The target is a RAMA domain-containing protein from Alphaproteobacteria, possibly a single domain of it: MEAGLIKTGATLYDSRRRHTARVRSDGTLVSRDMTGSIHQIGAHVQGAPACNGWTFWHVENRGDLVPLDRLREEIRAISHA

The starting binder is an antibody Fv: VH: EVQLVQSGAEVKKPGASVKVSCKASGYTFTYYYIYWVRQAPGQGLEWIGEIYPFNGKTNFNEKFKSRATLTVDTSTSTAYLELSSLRSEDTAVYYCARLSLKIYWGQGTLVTVSS VL: DIQMTQSPSSLSASVGDRVTITCKASQNINDQLAWFQQKPGKAPKGLIYSATRLQSGVPSRFSGSGSGTDFTLTISSLQPEDFATYYCQQSKGLVITFGQGTKVEIK

A model of the two together, with the target as the first chain:
């Protein structure tokens, strides 16, 4: 994940808030004692071989959960304006 | 806004199957779980199971696991519940819902099972 | 599975009364508790999410409190449209479970 997309130390959730991870300054995630990319940590917490972390992980925004993919799209739209 | 629109009421005989649809709009369908709940006349709510539309992964209440099938069609943003081997005790209103922090409910589908 | 127990099962109240409904979880669910209202023949309507947060469009007389295992829904001044059945729901467990409901009736 690009550094600065999400505030360092922010908590990410899946859509059911069953799994959590924290954002590190370099854009990697930490969950319990494992650190990795949004994809690696997403797969790890699910016990799955792979995960699209952009759609799996969400941040809380204005009383709802917003997938990282949507935030990335918003940032890219601003950058091209 | 988020909307979940379900298929119409059904009347079935014991032993038949029913398939209820739930069409989602107002959000990206693959990002959130859809769960299914039923409510028998005069009774409380009973969770049937859930599906994650991105990858089709399901979790079920064990009571329904052998008879319930959950599927999605991502091209139409529609979730489906199929319940087989229907009995009179399956007469209920069936709801779909989107799970996030906020929960959005479909309008319900009455399924009546009678001989 | 996480059991949710509501109290009371029913209550009678007058318009203007303060109404309190409790919900107890059989194990810690953090704040993953929702409250919703259901009128006969209607779909459930969300009131409170994350134990304490009011859904948009819900009157401010509704409030939620609690965390962990003990949760409360409060209606500060009951209105005629509030006579309904109220449910709590947890989403922390793999299996989603509901309280048995609390019917609020006119006295």
């Amino acid at each position: 994940m690009e550094a600065g997309l999400i505030k360092t130390g922010a908590t990410l959730y899946d859509s059911r808030r069953r799994h959590t991870a924290r954002v590190r300054s370099d854009g990697t995630l930490v969950s319990r004692d494992m650190t990795g990319s949004i994809h690696q940590i997403g797969a790890h917490v699910q016990g799955a071989p792979a995960c699209n972390g952009w759609t799996f992980w969400h941040v809380e925004n204005r009383g709802d959960l917003v997938p990282l993919d949507r935030l990335r799209e918003e940032i890219r739209a601003i950058s091209h304006a | 806004e988020v909307q979940l629109v379900q298929s119409g009421a059904e009347v079935k005989k014991p032993g038949a199957s029913v398939k209820v649809s739930c069409k989602a709009s107002g959000y990206t369908f693959t990002y959130y779980y859809i769960y299914w709940v039923r409510q028998a006349p005069g009774q409380g709510l009973e969770w049937i199971g859930e599906i994650y539309p991105f990858n089709g992964k399901t979790n079920f209440n064990e009571k329904f696991k052998s008879r319930a099938t959950l599927t999605v069609d991502t091209s139409t943003s529609t979730a489906y519940l199929e319940l087989s081997s229907l009995r009179s005790e399956d007469t209920a209103v069936y709801y779909c819902a989107r799970l996030s922090l906020k929960i959005y409910w479909g309008q319900g589908t009455l399924v009546t099972v009678s001989s | 599975d996480i059991q949710m127990t509501q109290s009371p099962s029913s209550l009678s109240a007058s318009v203007g009364d303060r109404v309190t409904i409790t919900c107890k979880a059989s194990q810690n669910i953090n704040d993953q508790l929702a409250w919703f209202q259901q009128k006969p023949g209607k779909a459930p309507k969300g009131l409170i999410y994350s134990a304490t947060r009011l859904q948009s469009g819900v009157p401010s007389r509704f409030s939620g409190s609690g965390s962990g295992t003990d949760f409360t829904l409060t209606i500060s001044s009951l209105q005629p449209e509030d006579f309904a059945t109220y449910y709590c729901q947890q989403s922390k467990g793999l299996v989603i479970t509901f309280g048995q409901g609390t019917k609020v009736e006119i006295k």

Binder residues carry H: for the heavy chain or L: for the light, and target residues have no prefix. Numbering runs sequentially along each chain, not by an antibody scheme. All structures and effects here come from computation, and none has been tested at the bench.

The site includes a basic loop bearing Arg16 and Arg17, a stretch with acidic Glu60 and Asp64 alongside Gly63 and Leu65, and a polar patch around Asn52 and Thr55. At the start, H:Glu50 forms a salt bridge with Arg16, L:Asp31 with Arg17, L:Arg53 with Glu60 and H:Arg98 with Asp64. Each round is compared with the parent, the best design up to that point.

Round 1 makes H:Tyr52Asn in CDR-H2, where the tyrosine hydrogen-bonds to the backbone of Thr55. The modelled interface deteriorates sharply. The variant cannot be placed reliably, so its contacts are unknown. Asparagine can also form hydrogen bonds, but it probably lacks the reach and surface of the ring.

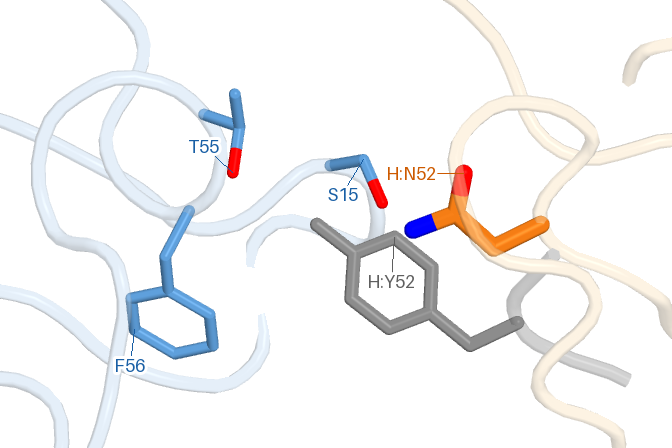
H:Tyr52Asn near Ser15, Thr55 and Phe56, with the old side chain gray, the new one orange and target residues blue. Here and below, any dashes link polar atoms that lie close in one sampled model; the text goes by what most predictions agree on, which may be fewer bonds.

Round 2 tests H:Thr30Leu, at a CDR-H1 position with no consistent target contact. The substitution is predicted to impair binding and is dropped. No dependable binding arrangement emerges, and there is no lost threonine contact to explain the result.

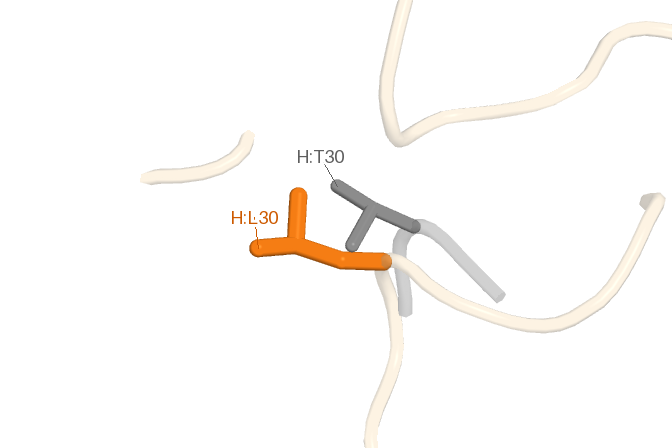
H:Thr30Leu overlaid on the parent's pose, with no target residue near enough to draw.

In round 3, H:Leu101Tyr replaces a CDR-H3 leucine that nestles against Arg17, Glu60, Asp64 and Leu65. The variant is far inferior by the score, and its position on the target is uncertain. A space bordered by so many residues may be too tight for a rigid aromatic ring.

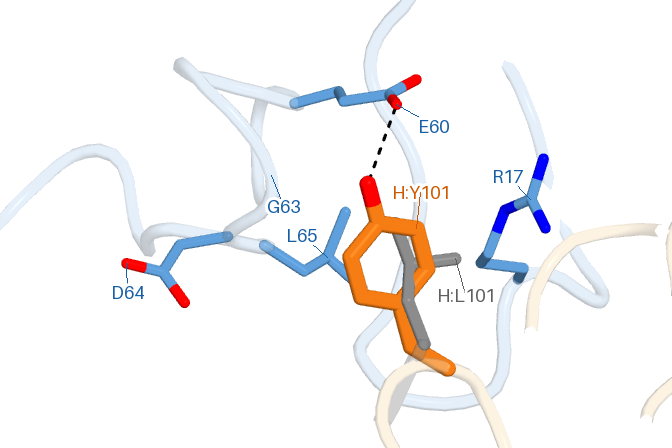
H:Leu101Tyr among Arg17, Glu60, Gly63, Asp64 and Leu65.

Round 4 brings L:Gln32Glu to CDR-L1. The glutamine lies against Arg17 and hydrogen-bonds to the Arg16 backbone. The change is predicted to diminish binding greatly, and it yields no trustworthy model of the complex. An acid looks attractive beside arginines, but glutamate cannot donate a hydrogen bond to a backbone carbonyl, which may be the amide's job here.

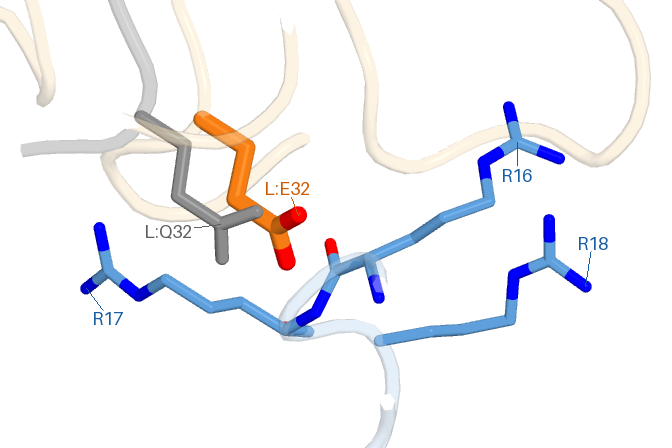
L:Gln32Glu beside Arg16, Arg17 and Arg18.

Round 5 introduces H:Tyr104Arg in CDR-H3, where the tyrosine has no lasting contact with the target. The modelled interface improves, and this variant becomes the parent. The arginine makes no lasting contact either, but hydrogen bonds appear from the H:Tyr33 backbone to Ser15, from H:Asn55 to Gln46 and from the H:Leu101 backbone to Asp64. L:Gln32 loses its bond to the Arg16 backbone. The benefit seems indirect, perhaps from a resettled loop or added positive charge in the vicinity of Asp64.

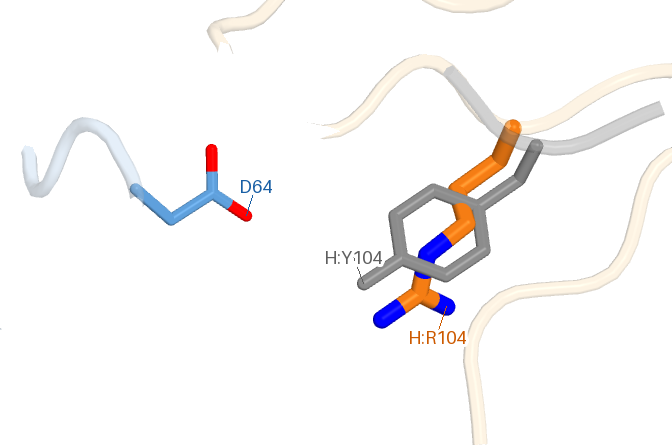
H:Tyr104Arg shown with Asp64.

Round 6 tries H:Lys102Arg, also in CDR-H3. The lysine rests against Asp64 and hydrogen-bonds to it through its own backbone. The swap is predicted to be neutral, so lysine stays. Arginine still touches Asp64, though without that bond. Neither forms a salt bridge there, which suggests that the choice of basic group matters little.

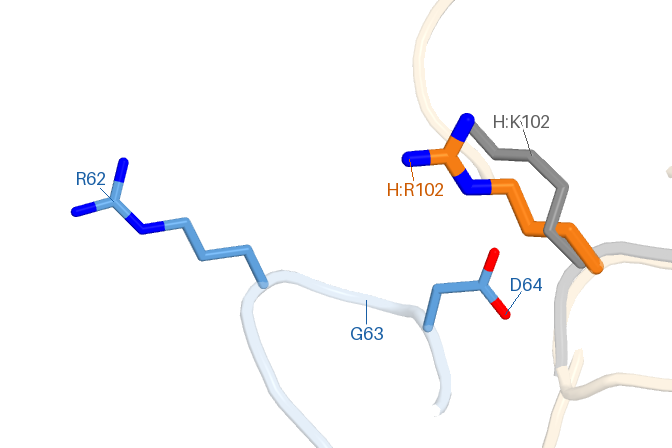
H:Lys102Arg next to Arg62, Gly63 and Asp64.

In round 7, L:Lys92Ile changes a CDR-L3 residue that only grazes Arg16. The prediction is strongly deleterious, and the variant finds no convincing placement. So faint a contact does not account for this. One possibility is that β-branched isoleucine disturbs the loop, whose next residues, L:Gly93 and L:Leu94, hold Arg16 through backbone hydrogen bonds.

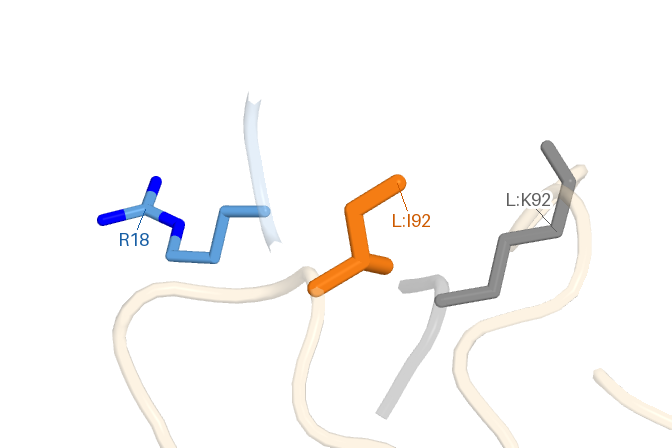
L:Lys92Ile shown with Arg18.

Round 8 makes H:Phe54Gln in CDR-H2, where the ring leans on Asn52. This is predicted to boost binding, and it joins H:Tyr104Arg in the parent. Glutamine hydrogen-bonds to Thr55 and to the backbone of Asn52. The likely lesson is that this polar patch offers partners that a phenyl ring can cover but cannot satisfy.

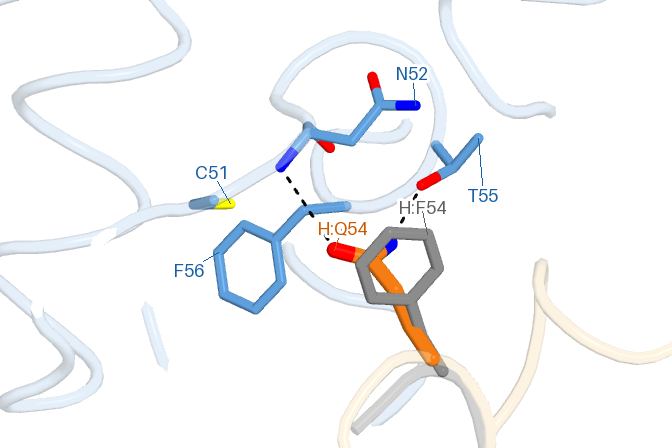
H:Phe54Gln facing Cys51, Asn52, Thr55 and Phe56.

Round 9 returns to H:Thr30Leu on the updated parent, whose threonine still has no regular target partner. Once more the variant is inferior by the score. This time it can be placed, and leucine makes no regular contact either. The contacts leave the penalty unexplained, although a small polar residue may simply suit this loop better.

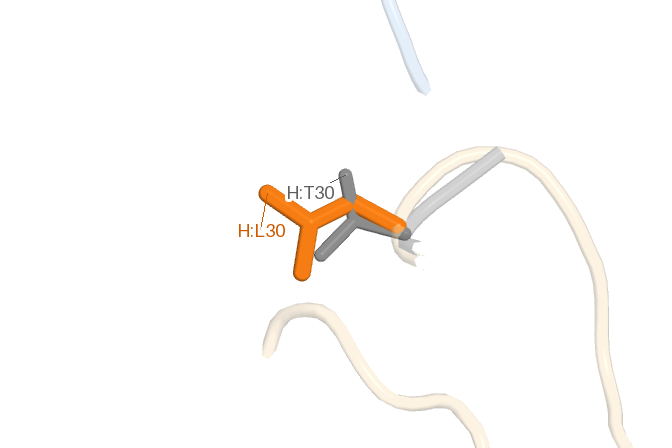
H:Thr30Leu, with no target residue within drawing distance.

Round 10 tests L:Gln32Phe. In the current parent, the glutamine sits against Arg17 and hydrogen-bonds to that residue's backbone. The modelled interface deteriorates badly. Phenylalanine keeps the packing but loses the bond, and L:Tyr49 loses its own bond to the Gly63 backbone. Since neither glutamate nor phenylalanine has a side-chain donor, both results point to a need for the neutral amide.

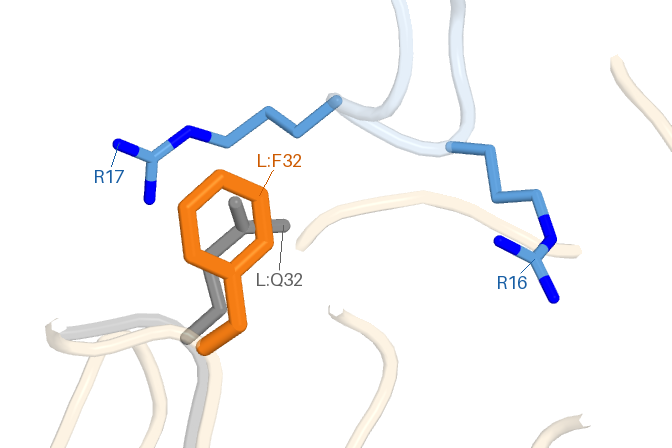
L:Gln32Phe beside Arg16 and Arg17.

Round 11 applies H:Leu101Trp. The leucine now contacts Glu60, Asp64 and Leu65, with a hydrogen bond from its backbone to Asp64. Tryptophan is predicted to impair binding severely, and the geometry of the complex is left in doubt. As with tyrosine, the ring is probably too bulky for the space.

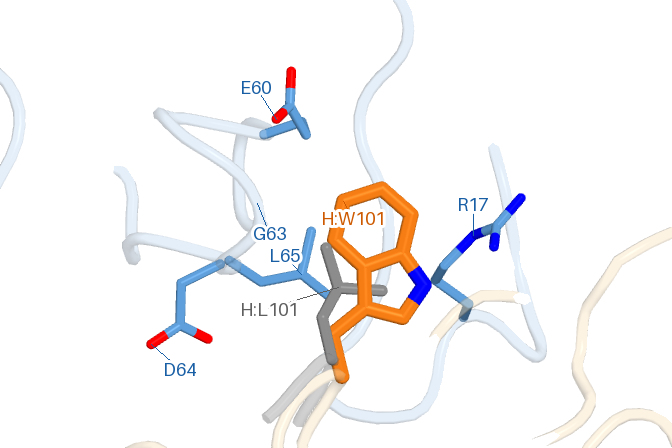
H:Leu101Trp among Arg17, Glu60, Gly63, Asp64 and Leu65.

In round 12, H:Leu99Ile alters a CDR-H3 residue that lies against Arg16 and hydrogen-bonds to Ser15 through its backbone. The substitution is predicted to be beneficial and is carried forward. Isoleucine makes the same contacts, so they do not explain the gain. Branching closer to the backbone might steady the loop or fit Arg16 more snugly.

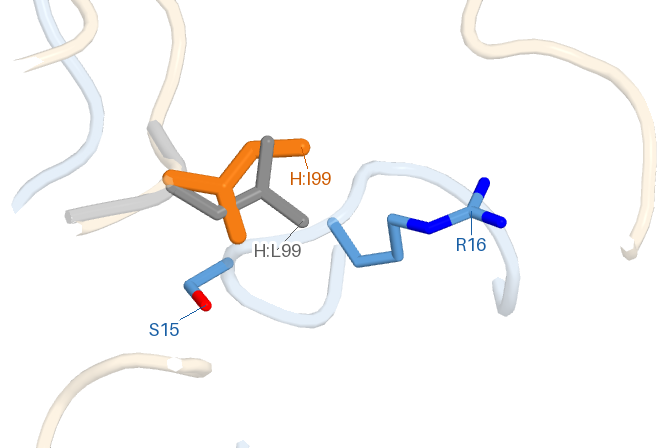
H:Leu99Ile next to Ser15 and Arg16.

Round 13 tries L:Leu94Tyr in CDR-L3, where leucine touches Arg18 and its backbone hydrogen-bonds to Arg16. The score is essentially unchanged, and leucine is retained. Tyrosine preserves both interactions, while H:Glu50 gains a salt bridge with Arg18 that brings no clear advantage. This position probably tolerates a ring because its hold on Arg16 comes from the main chain.

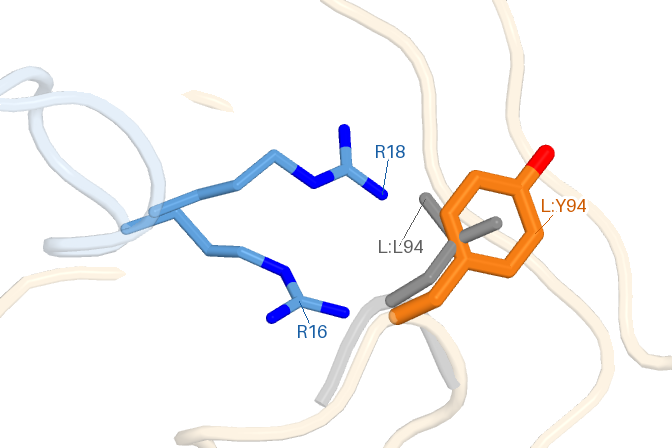
L:Leu94Tyr beside Arg16 and Arg18.

Round 14 makes H:Gln54Phe, restoring the original residue. The glutamine packs against Asn52 and hydrogen-bonds to its backbone and to Thr55. The reversal is predicted to diminish binding, so glutamine remains. Phenylalanine keeps only the packing, and H:Tyr33 also loses a hydrogen bond to Asp14. Seeing the same preference in two backgrounds strengthens the inference that polar bonding matters here.

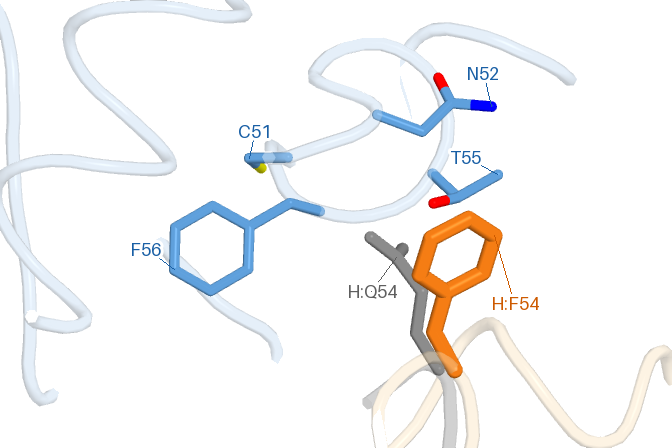
H:Gln54Phe facing Cys51, Asn52, Thr55 and Phe56.

Round 15 tests H:Leu101Ile, with the leucine touching Arg17, Glu60, Asp64 and Leu65 and its backbone bonded to Asp64. The modelled interface holds about level, and the parent stands. Isoleucine keeps these contacts and adds Gly63. L:Tyr49 gains a hydrogen bond to Glu60 but stops packing against Gly63, while Arg17 loses its L:Asp31 salt bridge and its L:Gln32 packing. Set beside the two aromatic variants, this suggests a space sized for a medium aliphatic side chain.

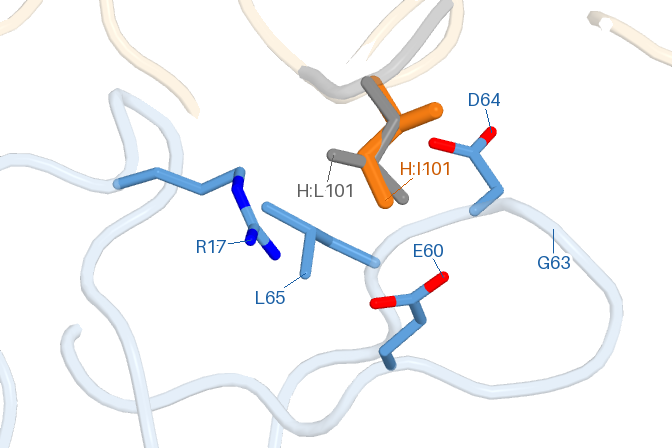
H:Leu101Ile among Arg17, Glu60, Gly63, Asp64 and Leu65.

Round 16 introduces H:Tyr33Phe in CDR-H1. The tyrosine lies against Asp14 and Arg16, hydrogen-bonds to Asp14, and bonds to Ser15 through its backbone. Removing the hydroxyl is predicted to be neutral, and the change is not adopted. Phenylalanine loses Asp14 but keeps the Ser15 and Arg16 interactions. The hydroxyl's bond apparently adds little, perhaps because water can serve Asp14 about as well.

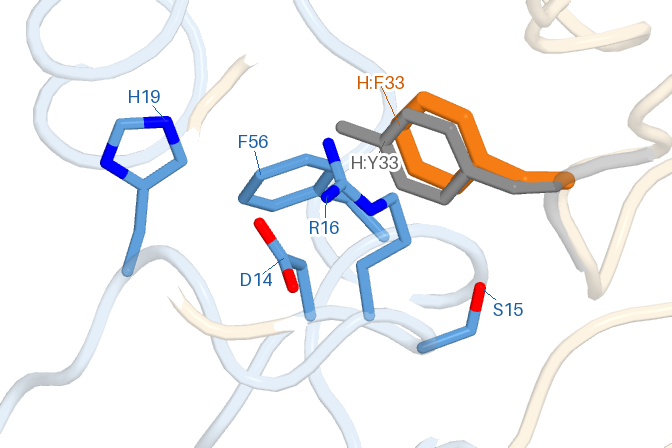
H:Tyr33Phe near Asp14, Ser15, Arg16, His19 and Phe56.

The best design overall is H:Phe54Gln/H:Leu99Ile/H:Tyr104Arg. It is far superior to the start by the score, although confidence in its predicted interface is only moderate.

Its sequence is: VH: EVQLVQSGAEVKKPGASVKVSCKASGYTFTYYYIYWVRQAPGQGLEWIGEIYPQNGKTNFNEKFKSRATLTVDTSTSTAYLELSSLRSEDTAVYYCARISLKIRWGQGTLVTVSS VL: DIQMTQSPSSLSASVGDRVTITCKASQNINDQLAWFQQKPGKAPKGLIYSATRLQSGVPSRFSGSGSGTDFTLTISSLQPEDFATYYCQQSKGLVITFGQGTKVEIK

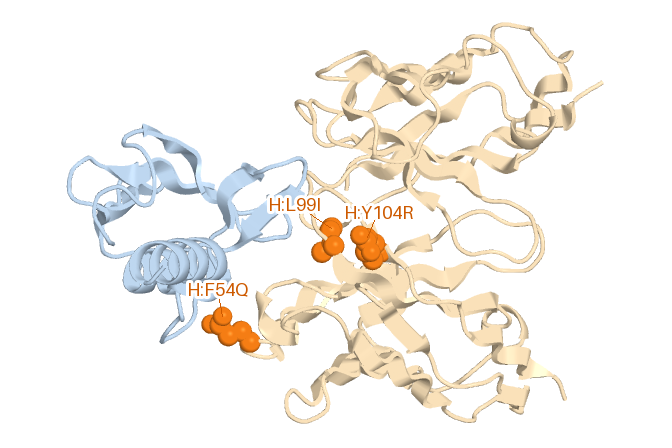
The whole final complex, with the target pale blue, the binder pale orange and the side chains that differ from the start as orange spheres.

The predictions favor a binder that surrounds the target's basic loop. Arg16 is held by an acid at H:Glu50, packing from H:Tyr33, H:Ile99 and L:Ile96, and backbone hydrogen bonds from L:Ser91, L:Gly93 and L:Leu94. Arg17 pairs with L:Asp31 and the amide of L:Gln32. On the acidic side, H:Arg98 and H:Ser100 engage Asp64, and L:Arg53 meets Glu60, while H:Tyr31 and H:Tyr32 extend the interface over His58 and its surroundings. The salt-bridging residues and these two tyrosines are never varied, so their importance is inferred from the models alone.

Among the tested positions, the predictions favor leucine or isoleucine at H:101, isoleucine at H:99, glutamine at both H:54 and L:32, and arginine at H:104, which seems to act indirectly. H:Tyr52 is worth keeping, and in the final model its ring rests against Gln46 and Phe56. There is latitude for tyrosine or phenylalanine at H:33, lysine or arginine at H:102, and leucine or tyrosine at L:94. The models argue against aromatic bulk at H:101, glutamate or phenylalanine at L:32, asparagine at H:52 and phenylalanine at H:54. They also disfavor H:Thr30Leu and L:Lys92Ile, which put hydrophobic side chains at positions with little or no direct contact with the target.